# Substitutions in a minibinder against a LytTr domain

The target was a LytTr DNA-binding domain protein from Eubacteriales.

Target sequence: MKLFMNKNEKYEEPEVHMFFHKQTKEVEQVEKFVRSLSITIPAKYEDEIYKLYPTDIYYIETIDRRTYLYTASRVYESSENLLSLEKLLEAAGFIRVRKNCIINKYKLRSMMISKNSHIEAVLGNDEHIVVTRSYIAGIKEAFAR

Starting binder sequence: MSAPRSLAEAYRAMVRAARAGRPRLFYEYDDGDRVTFFLTPGNLDDPEFWEAFDRELERRERQ

All structures and effects on binding described here are estimates from computer prediction, and none was measured.

Step 1. R34K+T36V+E56D was predicted to impair binding, and the starting design remained the current lead. Binder strand residues R34 and T36 had lain along target S110–S114, and E56, in the third helix, had touched target I113. Although the substitutions were conservative, the complex could not be modelled reliably, leaving the cause unclear.

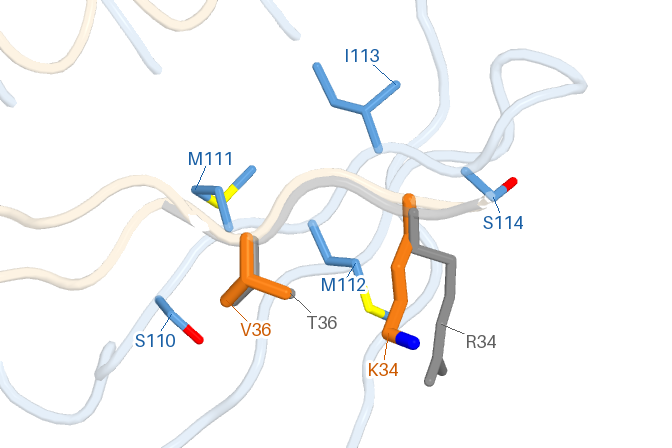
R34K and T36V beside target S110–S114, with old side chains gray, new ones orange and target residues blue, as in all close-ups. These views use one predicted model apiece and draw its polar contacts as dashes; a bond that most other predictions lack is treated as absent in the text.

Step 2. R34L+T36I+R60Y gave a large predicted loss and was discarded. The binder's strand became more hydrophobic, and an aromatic ring replaced R60, which had touched target I113 and hydrogen-bonded to the backbone of target S114. No dependable placement emerged to show which change mattered.

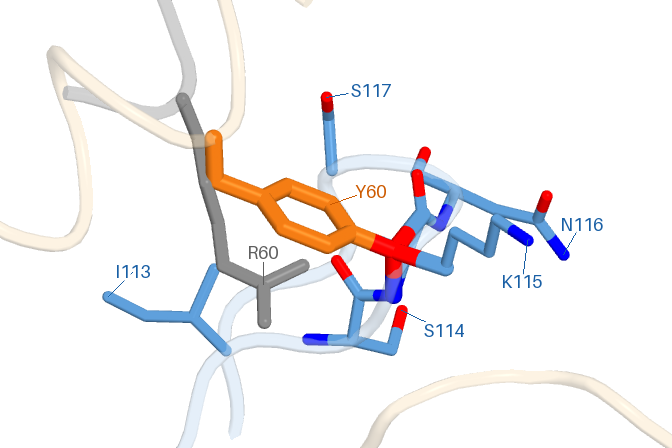
R60Y near target I113–S117.

Step 3. D33S+V35W+R60M underperformed in silico and was dropped. Serine removed the charge behind binder D33's salt bridge to target K115. Tryptophan added bulk at V35, whose backbone had paired with target I113, and methionine replaced the polar tip of R60. Any of these could have contributed, as the binder's position became uncertain.

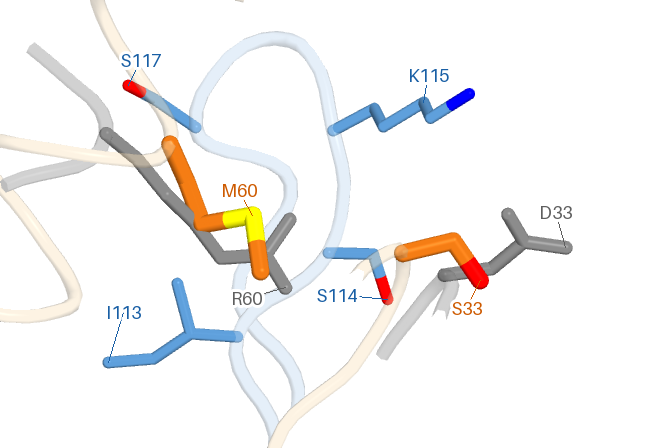
R60M and D33S with target I113, S114, K115 and S117.

Step 4. With F49Q+F53Y+D54E, predicted binding was reduced, and the current lead stood. In the binder's third helix, F49 had contacted target M111, F53 had rested against target M111, I113 and I136, and D54 had formed a salt bridge with target K140. Adding polar groups to this hydrophobic patch may have been costly, but no reliable complex was available to check.

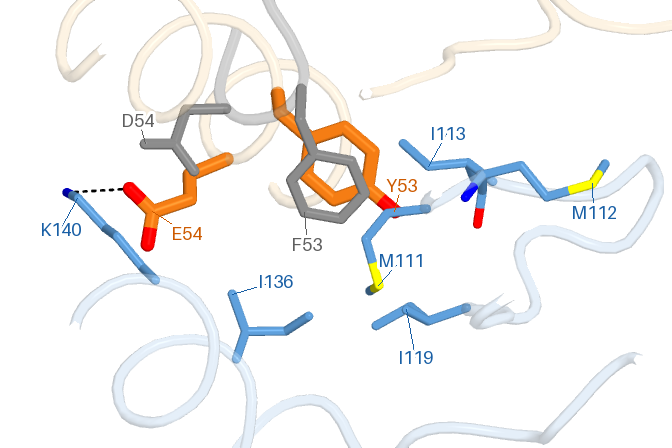
F53Y and D54E among target M111, I113, I136 and K140.

Step 5. R34M+F38W+W50L lowered predicted affinity sharply and was not kept. On the binder's strand, R34 lost its charge and F38, next to target S110, grew larger. Binder W50 had spanned target M111, I139, K140 and F143, a surface that leucine would probably cover less well. The docking was too uncertain to confirm this.

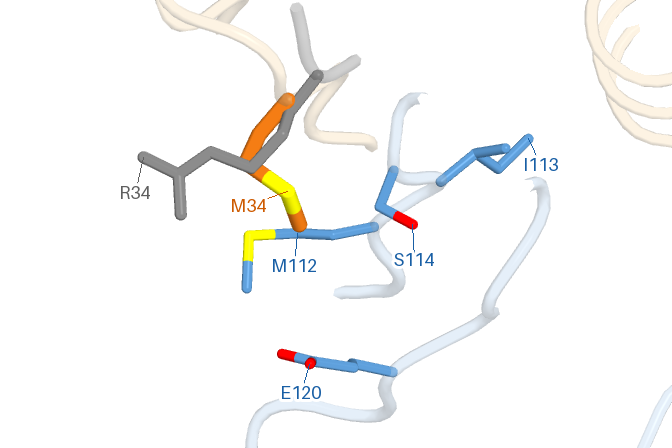
R34M near target M112–S114 and E120.

Step 6. R34K alone left predicted binding essentially unchanged and was not adopted. Lysine kept the positive charge and met target M112 and S114 as arginine had. This suggested that the loss in step 1 involved T36V or E56D.

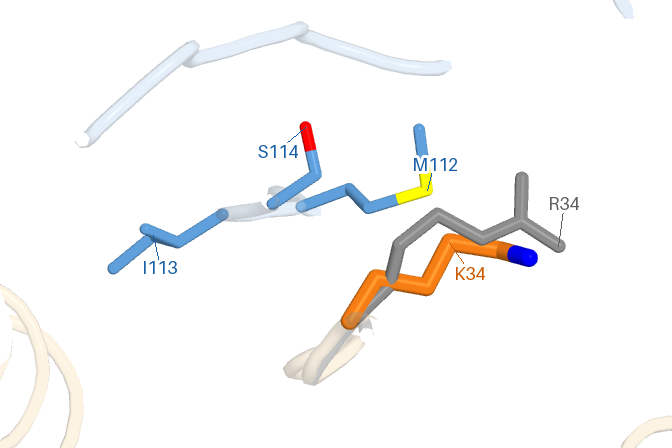
R34K beside target M112–S114.

Step 7. R60L was predicted to improve binding and became the current lead. Leucine gave up arginine's hydrogen bond to target S114 but lay against both I113 and S114, while its backbone bonded to that of target N116. Binder L57 also gained a backbone hydrogen bond to target S117, although W50 lost contact with target I139 and F143. A compact nonpolar side chain plausibly suited I113 and let the helix end settle against the neighboring target loop.

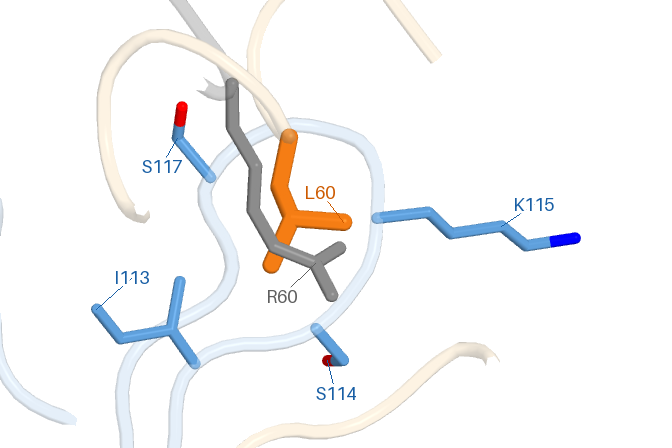
R60L with target I113, S114, K115 and S117.

Step 8. R34Y+F38Y+L60R underperformed the current lead by a wide margin in silico and was rejected. It undid the leucine gain and put tyrosines on the binder's strand, where the old residues had faced target R109, S110, M112 and S114. The binder could no longer be placed with confidence. Since the starting design had docked with R60, the tyrosines probably contributed.

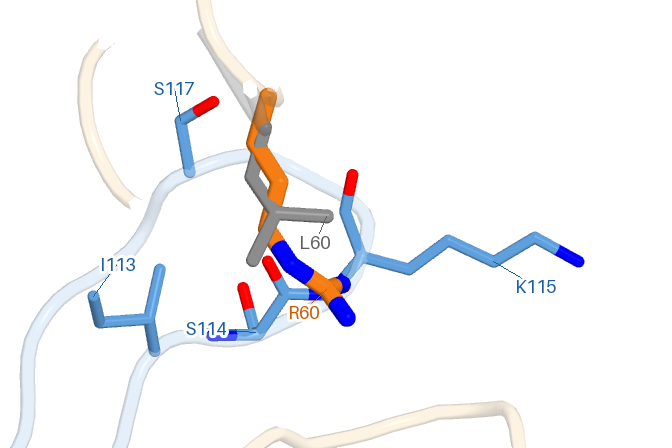
L60R with target I113, S114, K115 and S117.

Step 9. F38W made no appreciable difference to predicted binding and was not retained. The larger ring made fuller contact with target R109 and S110, which phenylalanine had only grazed. Extra contact with these polar residues apparently added little.

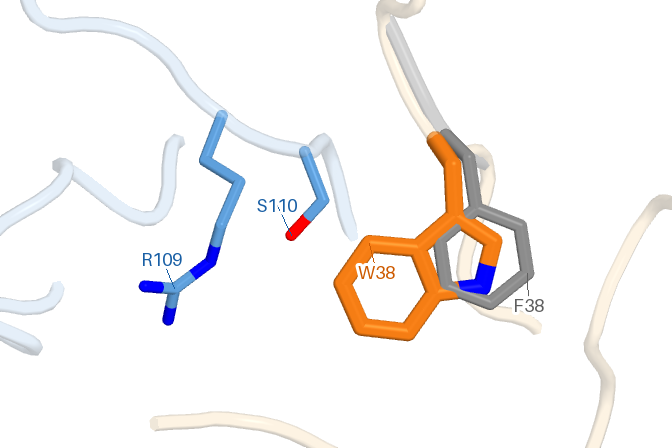
F38W beside target R109 and S110.

Step 10. S6Y+A8I+F53W resulted in a predicted loss and was set aside. Binder positions 6 and 8 made no lasting contact with the target before or after. W53 kept target M111 and I136 but lost I113, and nearby binder L57 lost target S117 and I119. The larger ring may have shifted the helix, though its effect was not isolated.

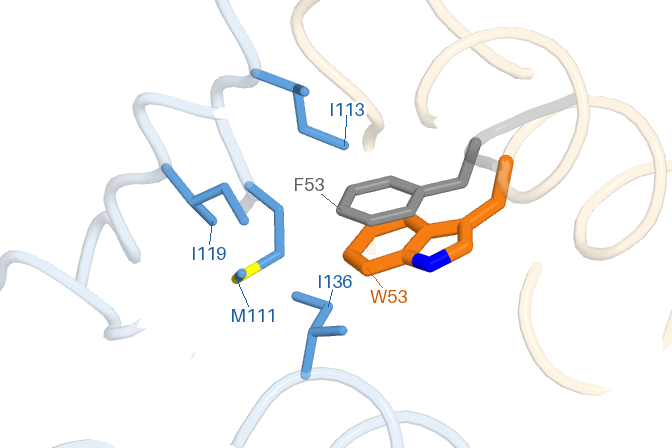
F53W among target M111, I113, I119 and I136.

Step 11. Predicted affinity was lower with Y11V+R34K+L57K, so the current lead was kept. Binder position 11 had no persistent target contact here, and K34 preserved arginine's contacts. L57 had touched target I113, S117, I119 and R133, whereas lysine retained only I119. A positive charge on a hydrophobic patch beside target R133 was the likeliest cause.

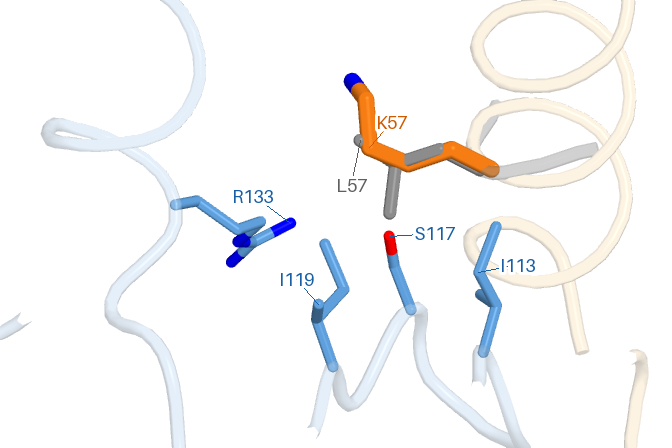
L57K with target I113, S117, I119 and R133.

Step 12. L60E+E61Q+Q63A was predicted to impair binding severely and was discarded. Binder E60 placed a charge against nonpolar target I113 and lacked the backbone bond to target N116. Q61 traded a salt bridge with target R133 for a hydrogen bond, and A63 lost a marginal contact with target N116. The first two changes probably weakened the hold of the helix end.

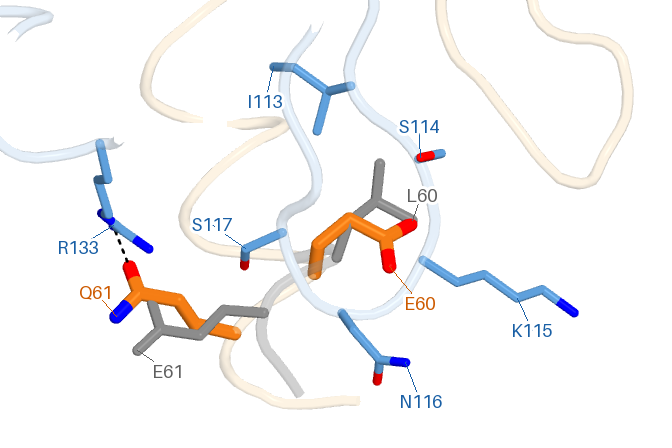
L60E and E61Q near target I113–S117 and R133.

Step 13. Y11S+R34L+L60N reduced predicted binding and was not carried forward. Binder S11 made no stable target contact, and L34 still met target M112 and S114. N60 touched target I113 but lost S114 and the backbone bond to N116. Asparagine is close to leucine in size, so its polarity may have been the drawback.

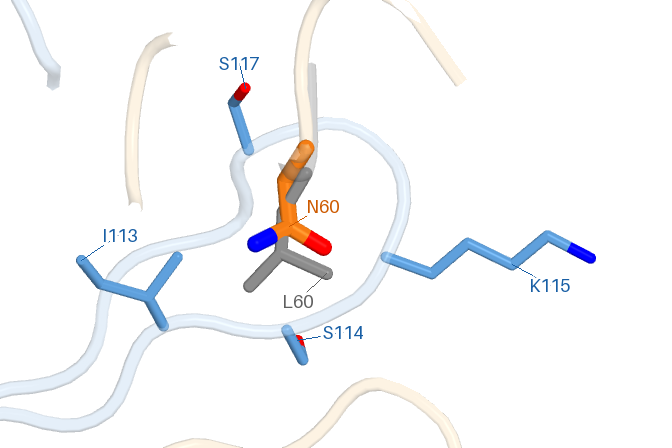
L60N with target I113, S114, K115 and S117.

Step 14. Y11F+F37W+L39I produced a large predicted loss and was dropped. Binder Y11 had lacked a consistent contact, but F37 and L39 had paired through their backbones with target M111 and R109. A larger ring and branching nearer the backbone might have disturbed this pairing, although no trustworthy complex was obtained.

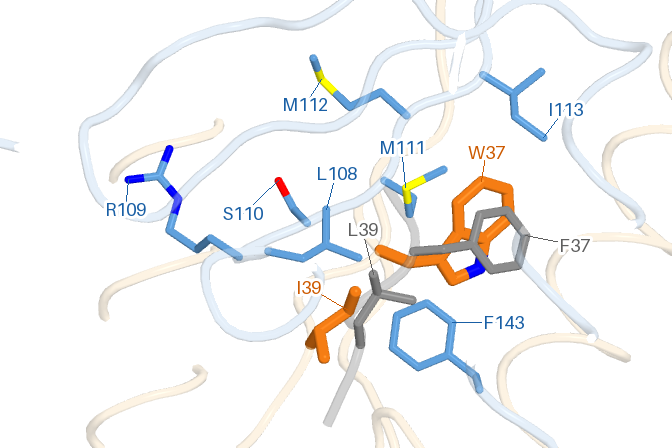
L39I and F37W near target L108–I113 and F143.

Step 15. L7Y+E56D+L60V underperformed in silico, leaving the current lead in place. Binder Y7 gained a hydrogen bond to target R109, and position 56 still only brushed target I113. The shorter V60 touched target I113 and K115 but lost S114 and the N116 bond. Binder F37 and L39 also lost contacts along the target strand, and these losses perhaps outweighed the new contacts.

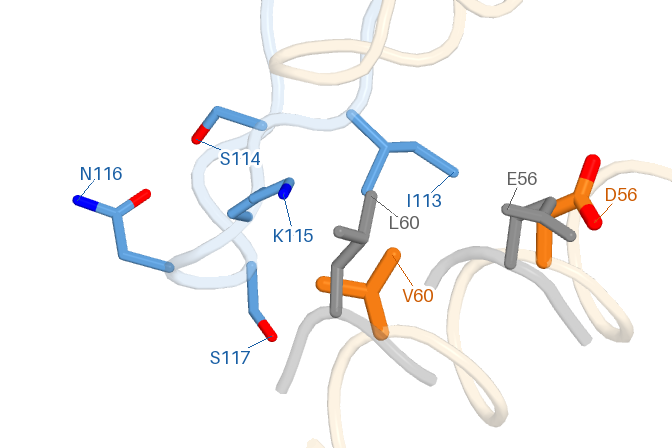
L60V and E56D beside target I113–S117.

Step 16. Predicted binding fell with Y11M+R34S+F38R, which was not kept. Binder position 11 stayed out of regular contact, S34 kept target M112 but lost S114, and binder T36 lost M112. R38 made only glancing contact but brought a positive charge near target R109. These small changes did not clearly explain the result.

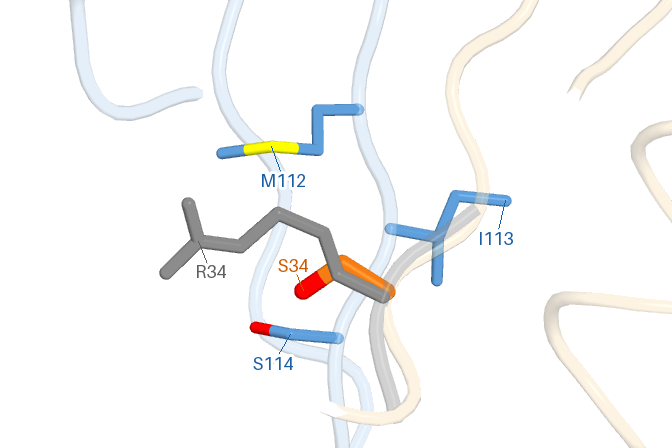
R34S beside target M112–S114.

Step 17. L7E+L39F+L44V outperformed the current lead in silico and replaced it. Binder L7, in the first helix, had made no sustained contact. E7 formed a salt bridge with target R109, hydrogen-bonded to S110 and touched M112 and V122, despite lying near negatively charged target D126. Binder F39 kept the backbone bond to target R109 and reached F143, which V44 still touched and W50 regained. Both charge pairing and aromatic packing could have helped, but their contributions were not separated.

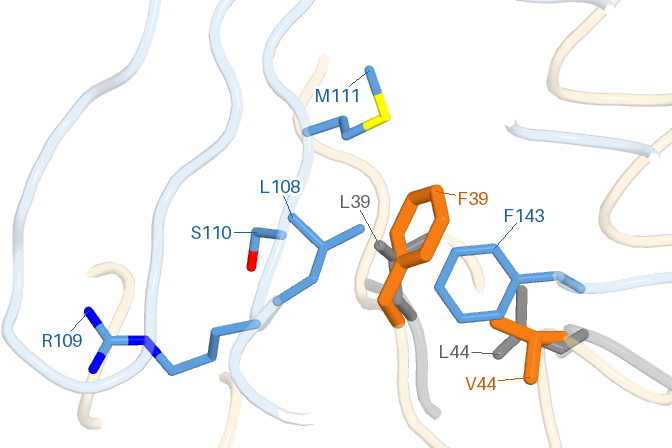
L39F and L44V with target L108–M111 and F143.

Step 18. V15L+R34T+G42E gave a predicted gain and became the current lead. Binder R34, by then touching only target M112, gave way to a threonine that hydrogen-bonded to target S114. Threonine also favors strands, which might explain why serine had not made this bond. Binder L15 and E42 formed no lasting target contacts, but they could have acted through the binder's fold, so the gain could not be assigned to T34 alone.

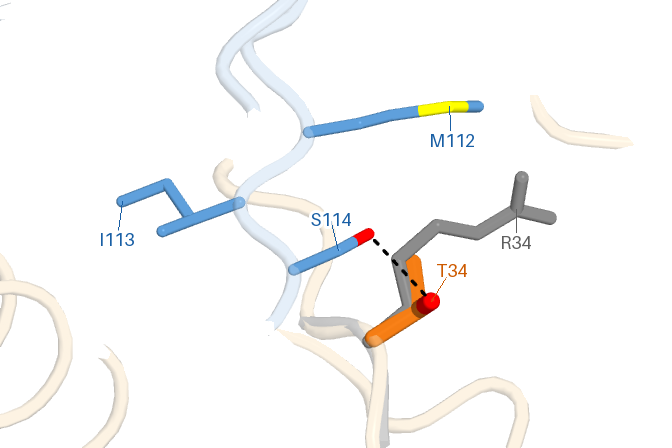
R34T beside target M112–S114.

The best design overall carried L7E+V15L+R34T+L39F+G42E+L44V+R60L. Its predicted binding was greatly improved over the start, and its interface was modelled with confidence.

Final binder sequence: MSAPRSEAEAYRAMLRAARAGRPRLFYEYDDGDTVTFFFTPENVDDPEFWEAFDRELERLERQ

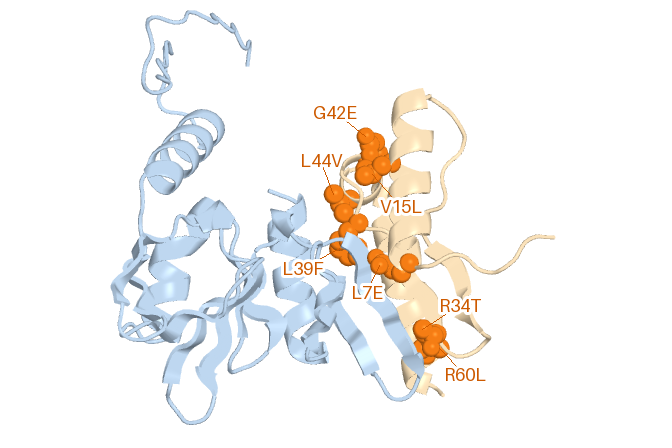
The final complex, with the target pale blue, the binder pale orange and side chains that differ from the start as orange spheres.

The predictions favored a binder that paired with the target's strand and covered the hydrophobic surface beside it. The backbones of binder D33, V35, F37 and F39 bonded to target K115, I113, M111 and R109, respectively. Aromatic binder residues F37, F39, W50 and F53, together with V44, L57 and L60, covered target L108, M111, I113, I119, I136 and F143. Leucine was the preferred residue among those tried at position 60, where R60L was the only gain traced to a single substitution.

Around this core, the favored design set acidic side chains against the target's basic ones: binder E7 with R109, D33 with K115, D54 with K140 and E61 with R133. A small hydroxyl-bearing threonine at binder position 34 complemented target S114.

The predictions argued against charged or polar residues at binder positions 57 and 60, tryptophan at 35, 37 or 53, a smaller residue at 50, and removal of the acidic groups at 33 and 61. These cautions remain tentative because they came largely from combined substitutions. Lysine at 34 and tryptophan at 38 were each tolerated but offered no predicted benefit.